The target is the HemX protein from Paenibacillus.

Target sequence: MNTPLDPAVSQQPLVRTSKPSTVTEKQVKSKGKVRGRTYLFLFMAWSLLITGGLYGAKLYTDYMRQQITAQIAQQTEQQLLVVQQDYQKQLGQLKESVSGDLNKMQTKIDSLNELLAFTKDSANSKTDNSNQLYTQLAEVKKKLDELKKNLDTLQ

Starting minibinder sequence: PLPILLPILRIVTEIIIEPTTIIRILRERARREGPSEPEREMIEEAEDLRRLAERALAKIAREIIEELGN

In silico complex, binder last:
């Protein structure tokens, strides 16, 4: 099977680069050149037929694929355009609606801070709970500001 | 747009947790000392804040589901 009759291989079979060079196909083993030539010619003819058949099938397949791909691309393009326009409208509506909710949430946070400051001045205030509430309100405000920033990047 | 919506969803979910904690603290405080008008208003405002956050969450989650689904 493997008859790499490459005579150049004999001296450095170990230190081969990863390139299998040196396949000198003309000097295979032996046999009469007439027989080698006939066998080579038959192999070339068979390879040409296979290559031509594959190439012809590839051309026909490429033509069919191009027709199908163009049809799919056109249909996808139209659906994508409609979806993109509707998506941008939905995204704008989402941004406006959520932004309105965020503004209302900011108002509620401001009201809570005011009420907390008022109750902190009362004679029976509990400093631990008030500090915990201020911390929670500050965290909500921080997350609200982060949310507003991320919402602005939506477009 | 989905990479932007997911961080937004995470932030809104975290925002909902904070008003819930505030409401619990305020209700415990009112139970111990009796409700006062400012504390009742604080509970009401915190509940409104939670409702607003839940409404925003629902809007964002619906958009994400529509982008992921059909």
């Amino acid at each position: 099977m493997n008859t790499p009759l490459d005579p150049a291989v004999s001296q450095q079979p170990l230190v081969r680069t990863s390139k299998p060079s040196t396949v000198t196909e003309k000097q295979v083993k032996s046999k009469g050149k007439v027989r080698g030539r006939t066998y080579l010619f038959l192999f070339m003819a068979w390879s040409l037929l296979i290559t031509g058949g594959l190439y012809g099938a590839k051309l026909y397949t490429d033509y069919m694929r191009q027709q199908i791909t163009a049809q799919i691309a056109q249909q996808t393009e139209q659906q994508l355009l409609v979806v993109q326009q509707d998506y941008q409208k939905q995204l704008g509506q989402l941004k406006e609606s959520v932004s309105g909710d965020l503004n209302k949430m900011q108002t509620k946070i401001d009201s809570l801070n005011e009420l907390l400051a008022f109750t902190k001045d009362s004679a029976n205030s509990k400093t631990d709970n008030s500090n915990q509430l201020y911390t929670q309100l500050a965290e909500v405000k921080k997350k609200l500001d982060e949310l507003k920033k991320n919402l602005d990047t939506l477009q | 747009p989905l990479p932007i919506l997911l961080p937004i969803l995470r932030i809104v979910t975290e925002i909902i947790i904070e008003p819930t904690t505030i409401i619990r603290i305020l209700r415990e405080r009112a139970r111990r000392e009796g409700p006062s008008e400012p504390e009742r208003e604080m509970i009401e405002e915190a509940e409104d804040l939670r409702r607003l956050a839940e409404r925003a969450l629902a809007k964002i989650a619906r958009e994400i589901i529509e982008e992921l689904g059909n």

All structures and binding outcomes described here are computational estimates, and none has been measured.

The first variant, p.Leu26Ile + p.Pro38Gln, is a poorer predicted binder than the starting design, which remains the parent sequence. Binder position 26 still meets target Leu133, but Gln38 keeps only Thr119 of the two target residues that proline covers, losing Phe118. Binder Met42 and Ala46 also lose target Thr119 and Leu112, respectively. Reduced packing along the binder's second helix may be the cost, although neither substitution is tested alone.

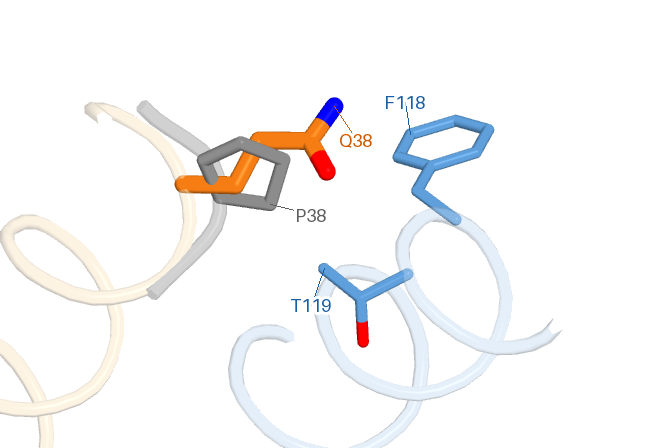
The p.Pro38Gln site by target Phe118 and Thr119, with the old binder laid onto the new pose (old side chain gray, new orange, target residues blue). Each close-up shows one of several predicted models, with close polar atoms joined by dashes; the text counts only contacts that most of the models share.

With p.Ile11Arg, predicted binding is essentially unchanged, and the parent sequence is kept. In the binder's first helix, Ile11 lies against target Lys143, Glu146 and Leu147. Arginine exchanges that packing for a salt bridge to Glu146, while binder Glu14 loses its own bridge to Lys143. The new charge pair seems only to repay what is given up.

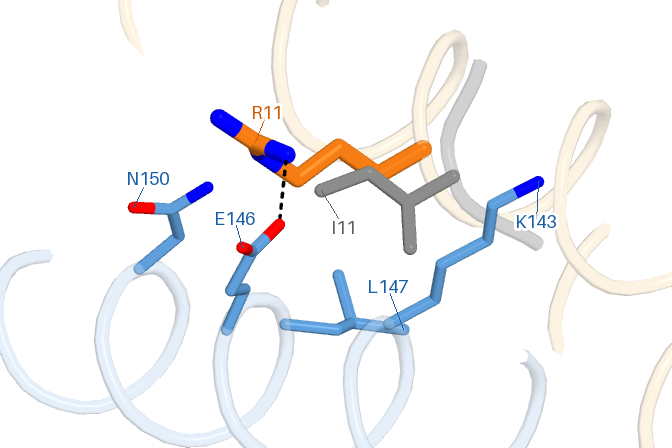
The p.Ile11Arg substitution with target Lys143, Glu146, Leu147 and Asn150.

Combining p.Ile11Val + p.Glu45Lys + p.Ala46Leu gives a far poorer predicted binder, which is discarded. It cannot be placed reliably on the target, so only the old contacts offer clues. Binder Glu45 pairs with target Lys108, and lysine would turn that attraction into repulsion. Leucine at binder position 46 might crowd target Leu112, and valine shortens the side chain at 11, but their shares cannot be separated.

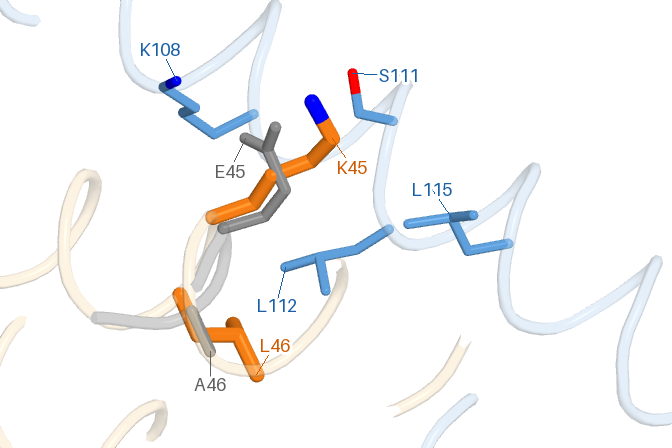
The p.Glu45Lys + p.Ala46Leu sites, with the variant laid onto the earlier design's pose, near target Lys108, Ser111, Leu112 and Leu115.

The variant p.Glu18Leu + p.Ile22His + p.Leu26Ile is also a much poorer predicted binder and is dropped, with no dependable model of its complex. In the parent sequence, Glu18 rests on target Glu139 and Val140, Ile22 on Leu133, Gln136 and Leu137, and Leu26 on Leu133. A polar histidine plausibly suits the leucine-lined site badly, though the other substitutions may contribute.

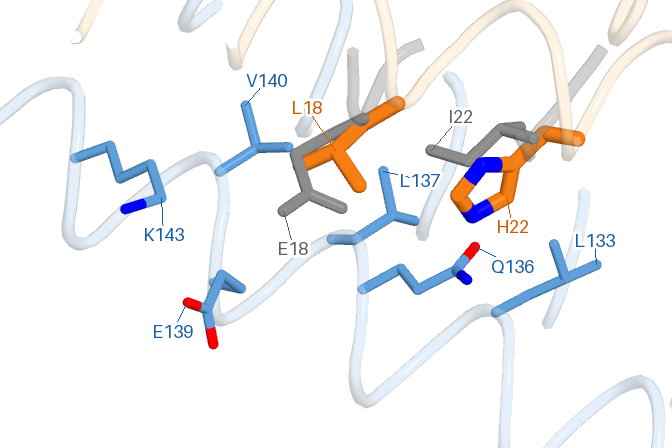
The p.Glu18Leu + p.Ile22His sites with target Leu133, Gln136, Leu137, Glu139, Val140 and Lys143.

Next, p.Leu49Asn + p.Ile65Val yields a poorer predicted binder and is not retained. Binder Leu49, in the second helix, sits among target Met105, Lys108 and Ile109. Asparagine hydrogen-bonds to the Met105 backbone but no longer reaches Ile109, and binder Ala46 loses target Leu112. Since binder position 65 makes no consistent contact with the target, lost hydrophobic packing at 49 is the likelier cause.

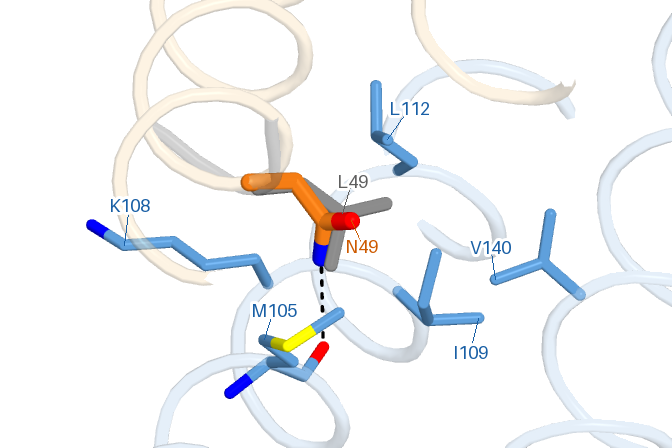
The p.Leu49Asn substitution among target Met105, Lys108, Ile109, Leu112 and Val140.

Introducing p.Glu14Phe + p.Leu52His makes the design a poorer predicted binder, so the parent sequence stands. Binder Phe14 still touches target Lys143 but cannot form a salt bridge. His52 keeps leucine's contacts with target Lys104 and Met105 and adds a hydrogen bond to Asp101, which loses its bridge to binder Arg55. The lost charge pairs may outweigh the new bond.

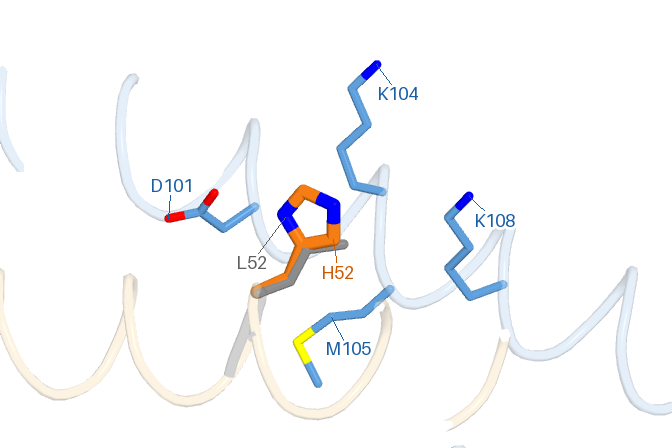
The p.Leu52His substitution beside target Asp101, Lys104, Met105 and Lys108.

Near the binder's C-terminus, p.Glu67Val gives a comparable predicted binder and is not adopted. Glutamate lies against target Tyr87 and hydrogen-bonds to it, whereas valine only grazes it. This peripheral interaction therefore appears dispensable.

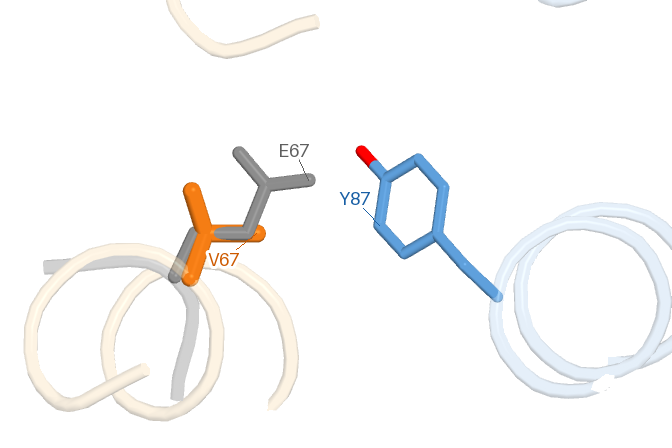
The p.Glu67Val substitution next to target Tyr87.

The single substitution p.Ile22Met produces a better predicted binder, which becomes the parent sequence. Methionine preserves isoleucine's contacts with target Leu133, Gln136 and Leu137 and also reaches Leu112. Its longer, unbranched side chain probably helps by spanning hydrophobic residues from two helical stretches of the target.

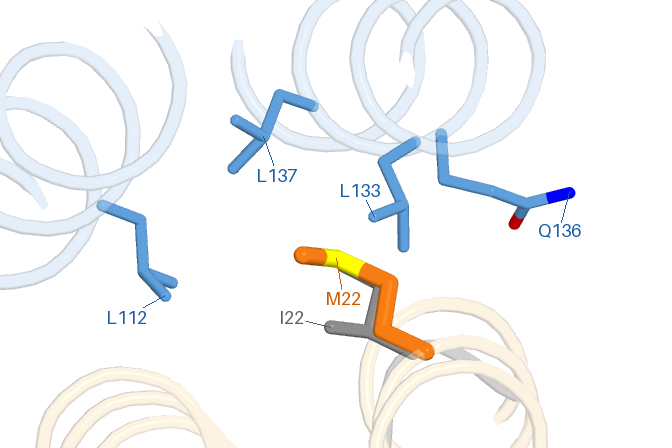
The p.Ile22Met substitution among target Leu112, Leu133, Gln136 and Leu137.

On this background, p.Ile15Asp + p.Arg29Leu + p.Arg55Asn is a far poorer predicted binder and is rejected. No trustworthy bound arrangement emerges. In the parent sequence, Ile15 lies against target Lys143, Leu144 and Leu147, Arg29 hydrogen-bonds to Thr119, and Arg55 pairs with Asp101. Burying aspartate against leucines should be costly, but removing both arginines could matter too.

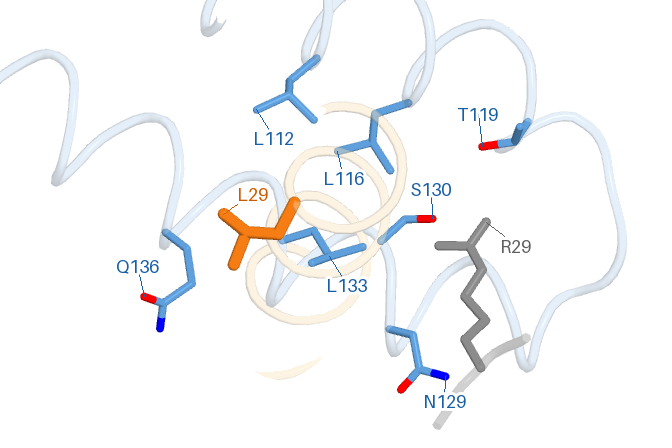
The p.Arg29Leu site, with the variant laid onto the earlier design's pose, near target Leu112, Leu116, Thr119, Asn129, Ser130, Leu133 and Gln136.

The p.Ile25Leu variant is neither a better nor a poorer predicted binder, and the parent sequence stays. Either isomer contacts target Gln132 and Leu133. Leucine adds a backbone hydrogen bond to target Asn129, and binder Arg29 gains a bond to Ser130, but these bring no evident benefit.

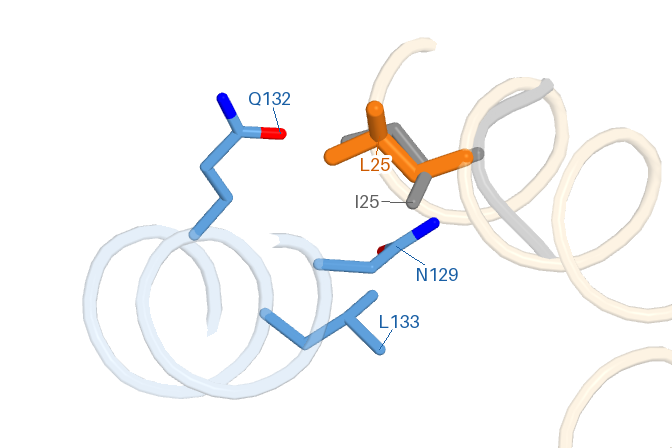
The p.Ile25Leu substitution with target Asn129, Gln132 and Leu133.

Pairing p.Pro1Ser + p.Glu63Gln gives a better predicted binder, and both substitutions are carried forward. At the binder's N-terminus, proline's contact with target Tyr87 gives way to glancing contacts with Tyr87, Leu91 and Leu154. Binder Gln63 retains target Leu94, adds packing against Gln90 and Leu91, and hydrogen-bonds to Gln90. A neutral amide may suit this leucine-rich surface better than a carboxylate, although its effect is not isolated from that of Ser1.

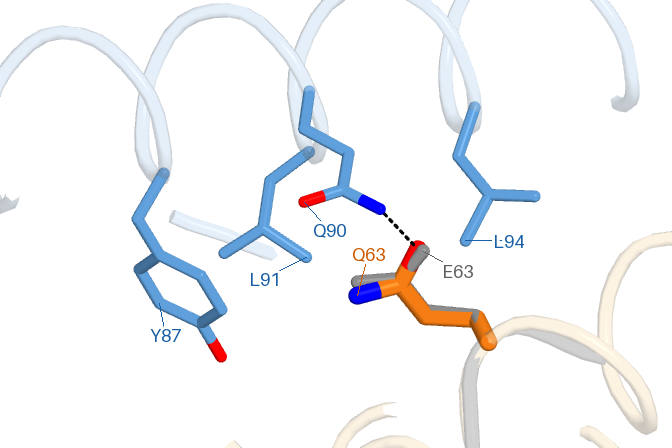
The p.Glu63Gln substitution beside target Tyr87, Gln90, Leu91 and Leu94.

With p.Ile11Asn, the design is an equivalent predicted binder, and the substitution is left behind. Isoleucine touches target Lys143, Glu146, Leu147 and Asn150, of which asparagine keeps only Leu147. Binder Arg10 loses its salt bridge to Glu146, while binder Ala53 gains target Met105. As with arginine earlier, position 11 seems tolerant of polar side chains.

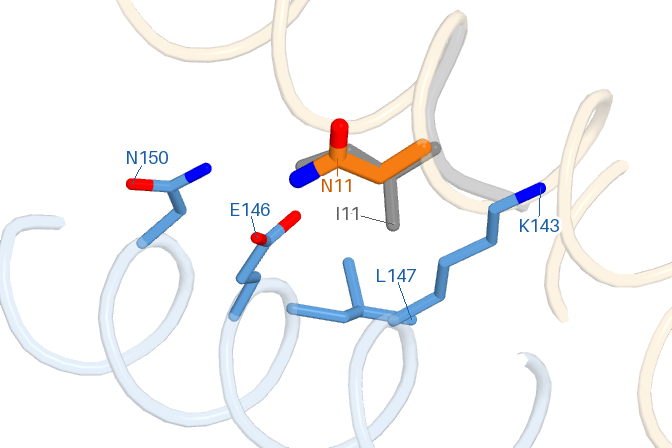
The p.Ile11Asn substitution with target Lys143, Glu146, Leu147 and Asn150.

The single substitution p.Leu49Asp makes a far poorer predicted binder, which is set aside. Leucine fits against target Met105, Lys108 and Ile109, whereas the aspartate variant has no reliable placement. The penalty for burying a charge probably exceeds any attraction to Lys108. This agrees with the earlier asparagine variant and points to a need for hydrophobic bulk here.

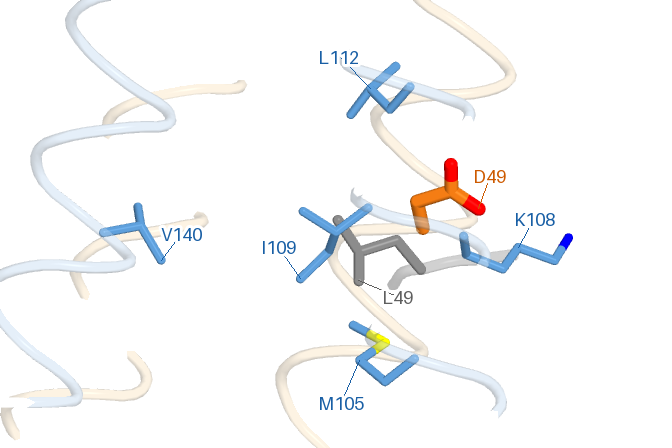
The p.Leu49Asp substitution among target Met105, Lys108, Ile109, Leu112 and Val140.

The variant p.Leu26Ser + p.Glu41Val is a poorer predicted binder than the parent sequence and goes no further. Binder Val41 meets target Leu115 just as glutamate does, but the small, polar Ser26 scarcely reaches Leu133. Binder Arg10 and Met42 also lose target Glu146 and Thr119, respectively. Uncovering Leu133 is a reasonable explanation, though an effect of valine, which favors helices less, cannot be excluded.

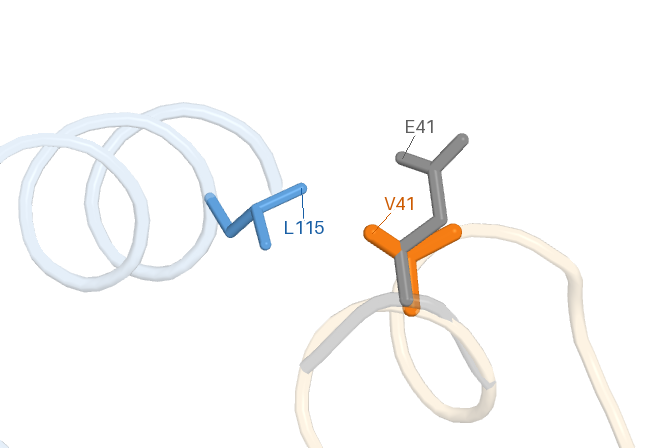
The p.Glu41Val substitution next to target Leu115.

For p.Arg29Asn, predicted binding stays about level, and the parent sequence is unchanged. Here binder Arg29 only brushes target Thr119, Asn129, Ser130 and Leu133. Asparagine settles against Asn129 with a hydrogen bond, while binder Met42 loses Thr119, so gain and loss may cancel.

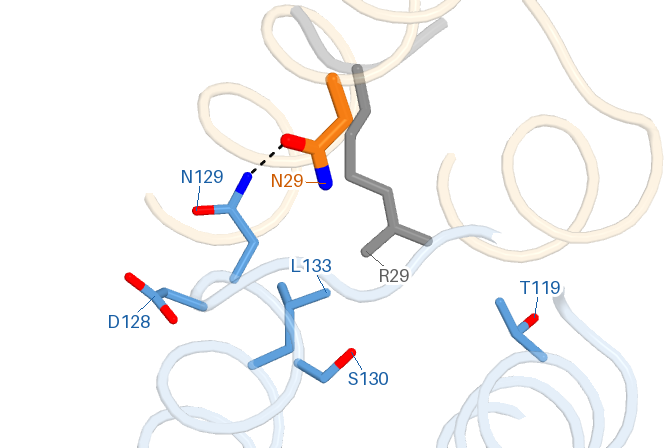
The p.Arg29Asn substitution near target Thr119, Asp128, Asn129, Ser130 and Leu133.

Introducing p.Glu18Ser gives a similar predicted binder, which is not kept. Serine retains target Val140 and trades Glu139 for packing and a hydrogen bond with Gln136. Any benefit may be offset elsewhere, as binder Ile8 leaves target Leu147, Arg10 loses its bridge to target Glu146, and Gln63 loses its hydrogen bond to target Gln90.

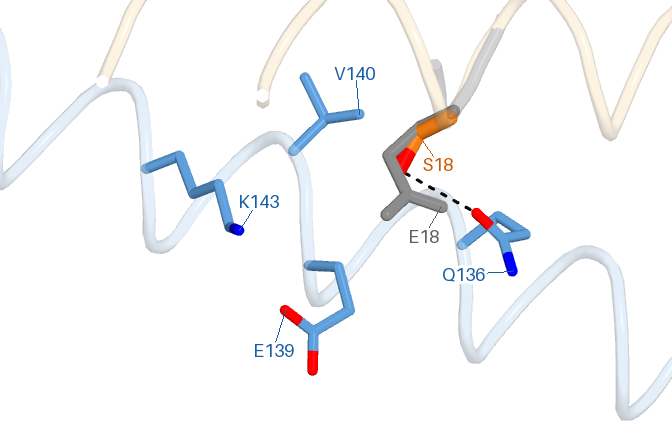
The p.Glu18Ser substitution with target Gln136, Glu139, Val140 and Lys143.

Combining p.Glu18His + p.Ile25Leu + p.Glu67Ile yields a better predicted binder and a new parent sequence. Binder His18 keeps target Glu139 and Val140, hydrogen-bonds to Gln136 and Lys143, and removes a negative charge beside Glu139. Leu25 again makes a backbone hydrogen bond to target Asn129, and Ile67 lies against target Tyr87 without glutamate's hydrogen bond.

Elsewhere, binder Arg29 gains bonds to target Thr119 and Asp128, and binder Glu33 to the Asn124 backbone, while contacts with target Gln90, Leu147 and Thr153 are reduced. Histidine is a plausible contributor, since p.Ile25Leu and p.Glu67Val each changed little in earlier backgrounds, but the gain belongs to the combination.

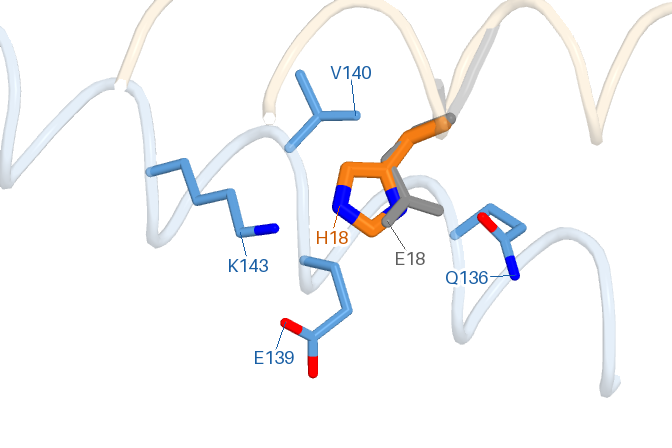
The p.Glu18His substitution with target Gln136, Glu139, Val140 and Lys143.

The variant p.Ile8Met + p.Met22Ile is about as good a predicted binder as the parent sequence, which is retained. Restoring isoleucine at binder position 22 forfeits target Leu112, while Met8 adds target Leu147 to the existing contacts with Asn150 and Leu151. Other contacts shift in both directions. The longer side chain at 8 may compensate for the shorter one at 22, though this pair cannot establish that.

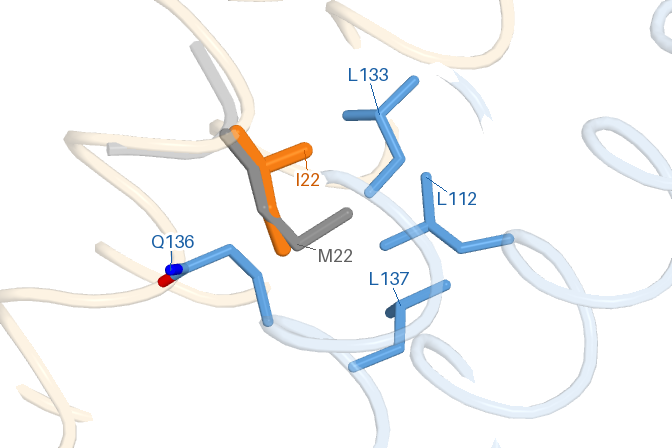
The p.Met22Ile substitution among target Leu112, Leu133, Gln136 and Leu137.

The best design overall carries p.Pro1Ser + p.Glu18His + p.Ile22Met + p.Ile25Leu + p.Glu63Gln + p.Glu67Ile. It is a far better predicted binder than the starting design, with a confidently modelled interface.

Final sequence: SLPILLPILRIVTEIIIHPTTMIRLLRERARREGPSEPEREMIEEAEDLRRLAERALAKIARQIIEILGN

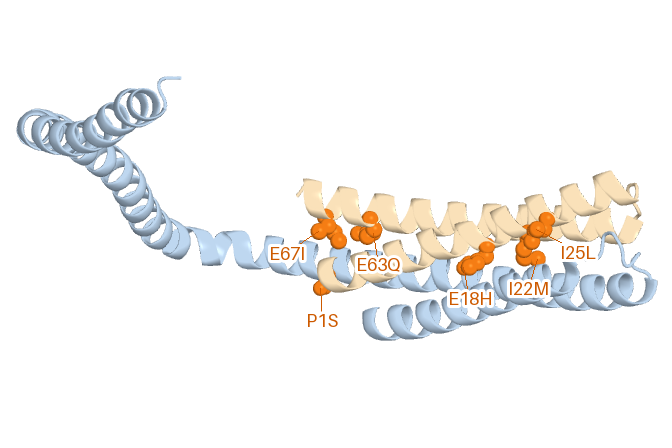
The whole final complex, with the target pale blue, the binder pale orange and side chains that differ from the start as orange spheres.

Against this target, the predictions favor two binder helices that lay hydrophobic side chains along the target's leucine-rich helices. The clearest evidence concerns binder position 49, where leucine covers target Met105 and Ile109, and position 22, where methionine links target Leu112 with Leu133 and Leu137, although isoleucine remains workable. Combined substitutions suggest, less directly, keeping binder Ile15 against target Leu144, Leu26 against target Leu133 and Pro38 against target Phe118. Binder Met42, never varied, extends this surface over target Leu112, Leu115 and Leu116.

Around that core, the favored design matches charges, with binder Glu45 and Asp48 facing target Lys108, and binder Arg55 and Lys59 facing target Asp101. Hydrogen-bonding side chains, His18 by target Gln136 and Lys143 and Gln63 by target Gln90, accompany predicted gains, while binder positions 11, 25, 29 and 67 tolerate the single substitutions tried. The predictions argue most strongly against a charge at binder position 49 and, more tentatively, against polar residues at 15, 22, 26 or 49 and a charge reversal at 45. An added hydrogen bond does not by itself promise a better predicted binder, particularly when it comes at the expense of core packing.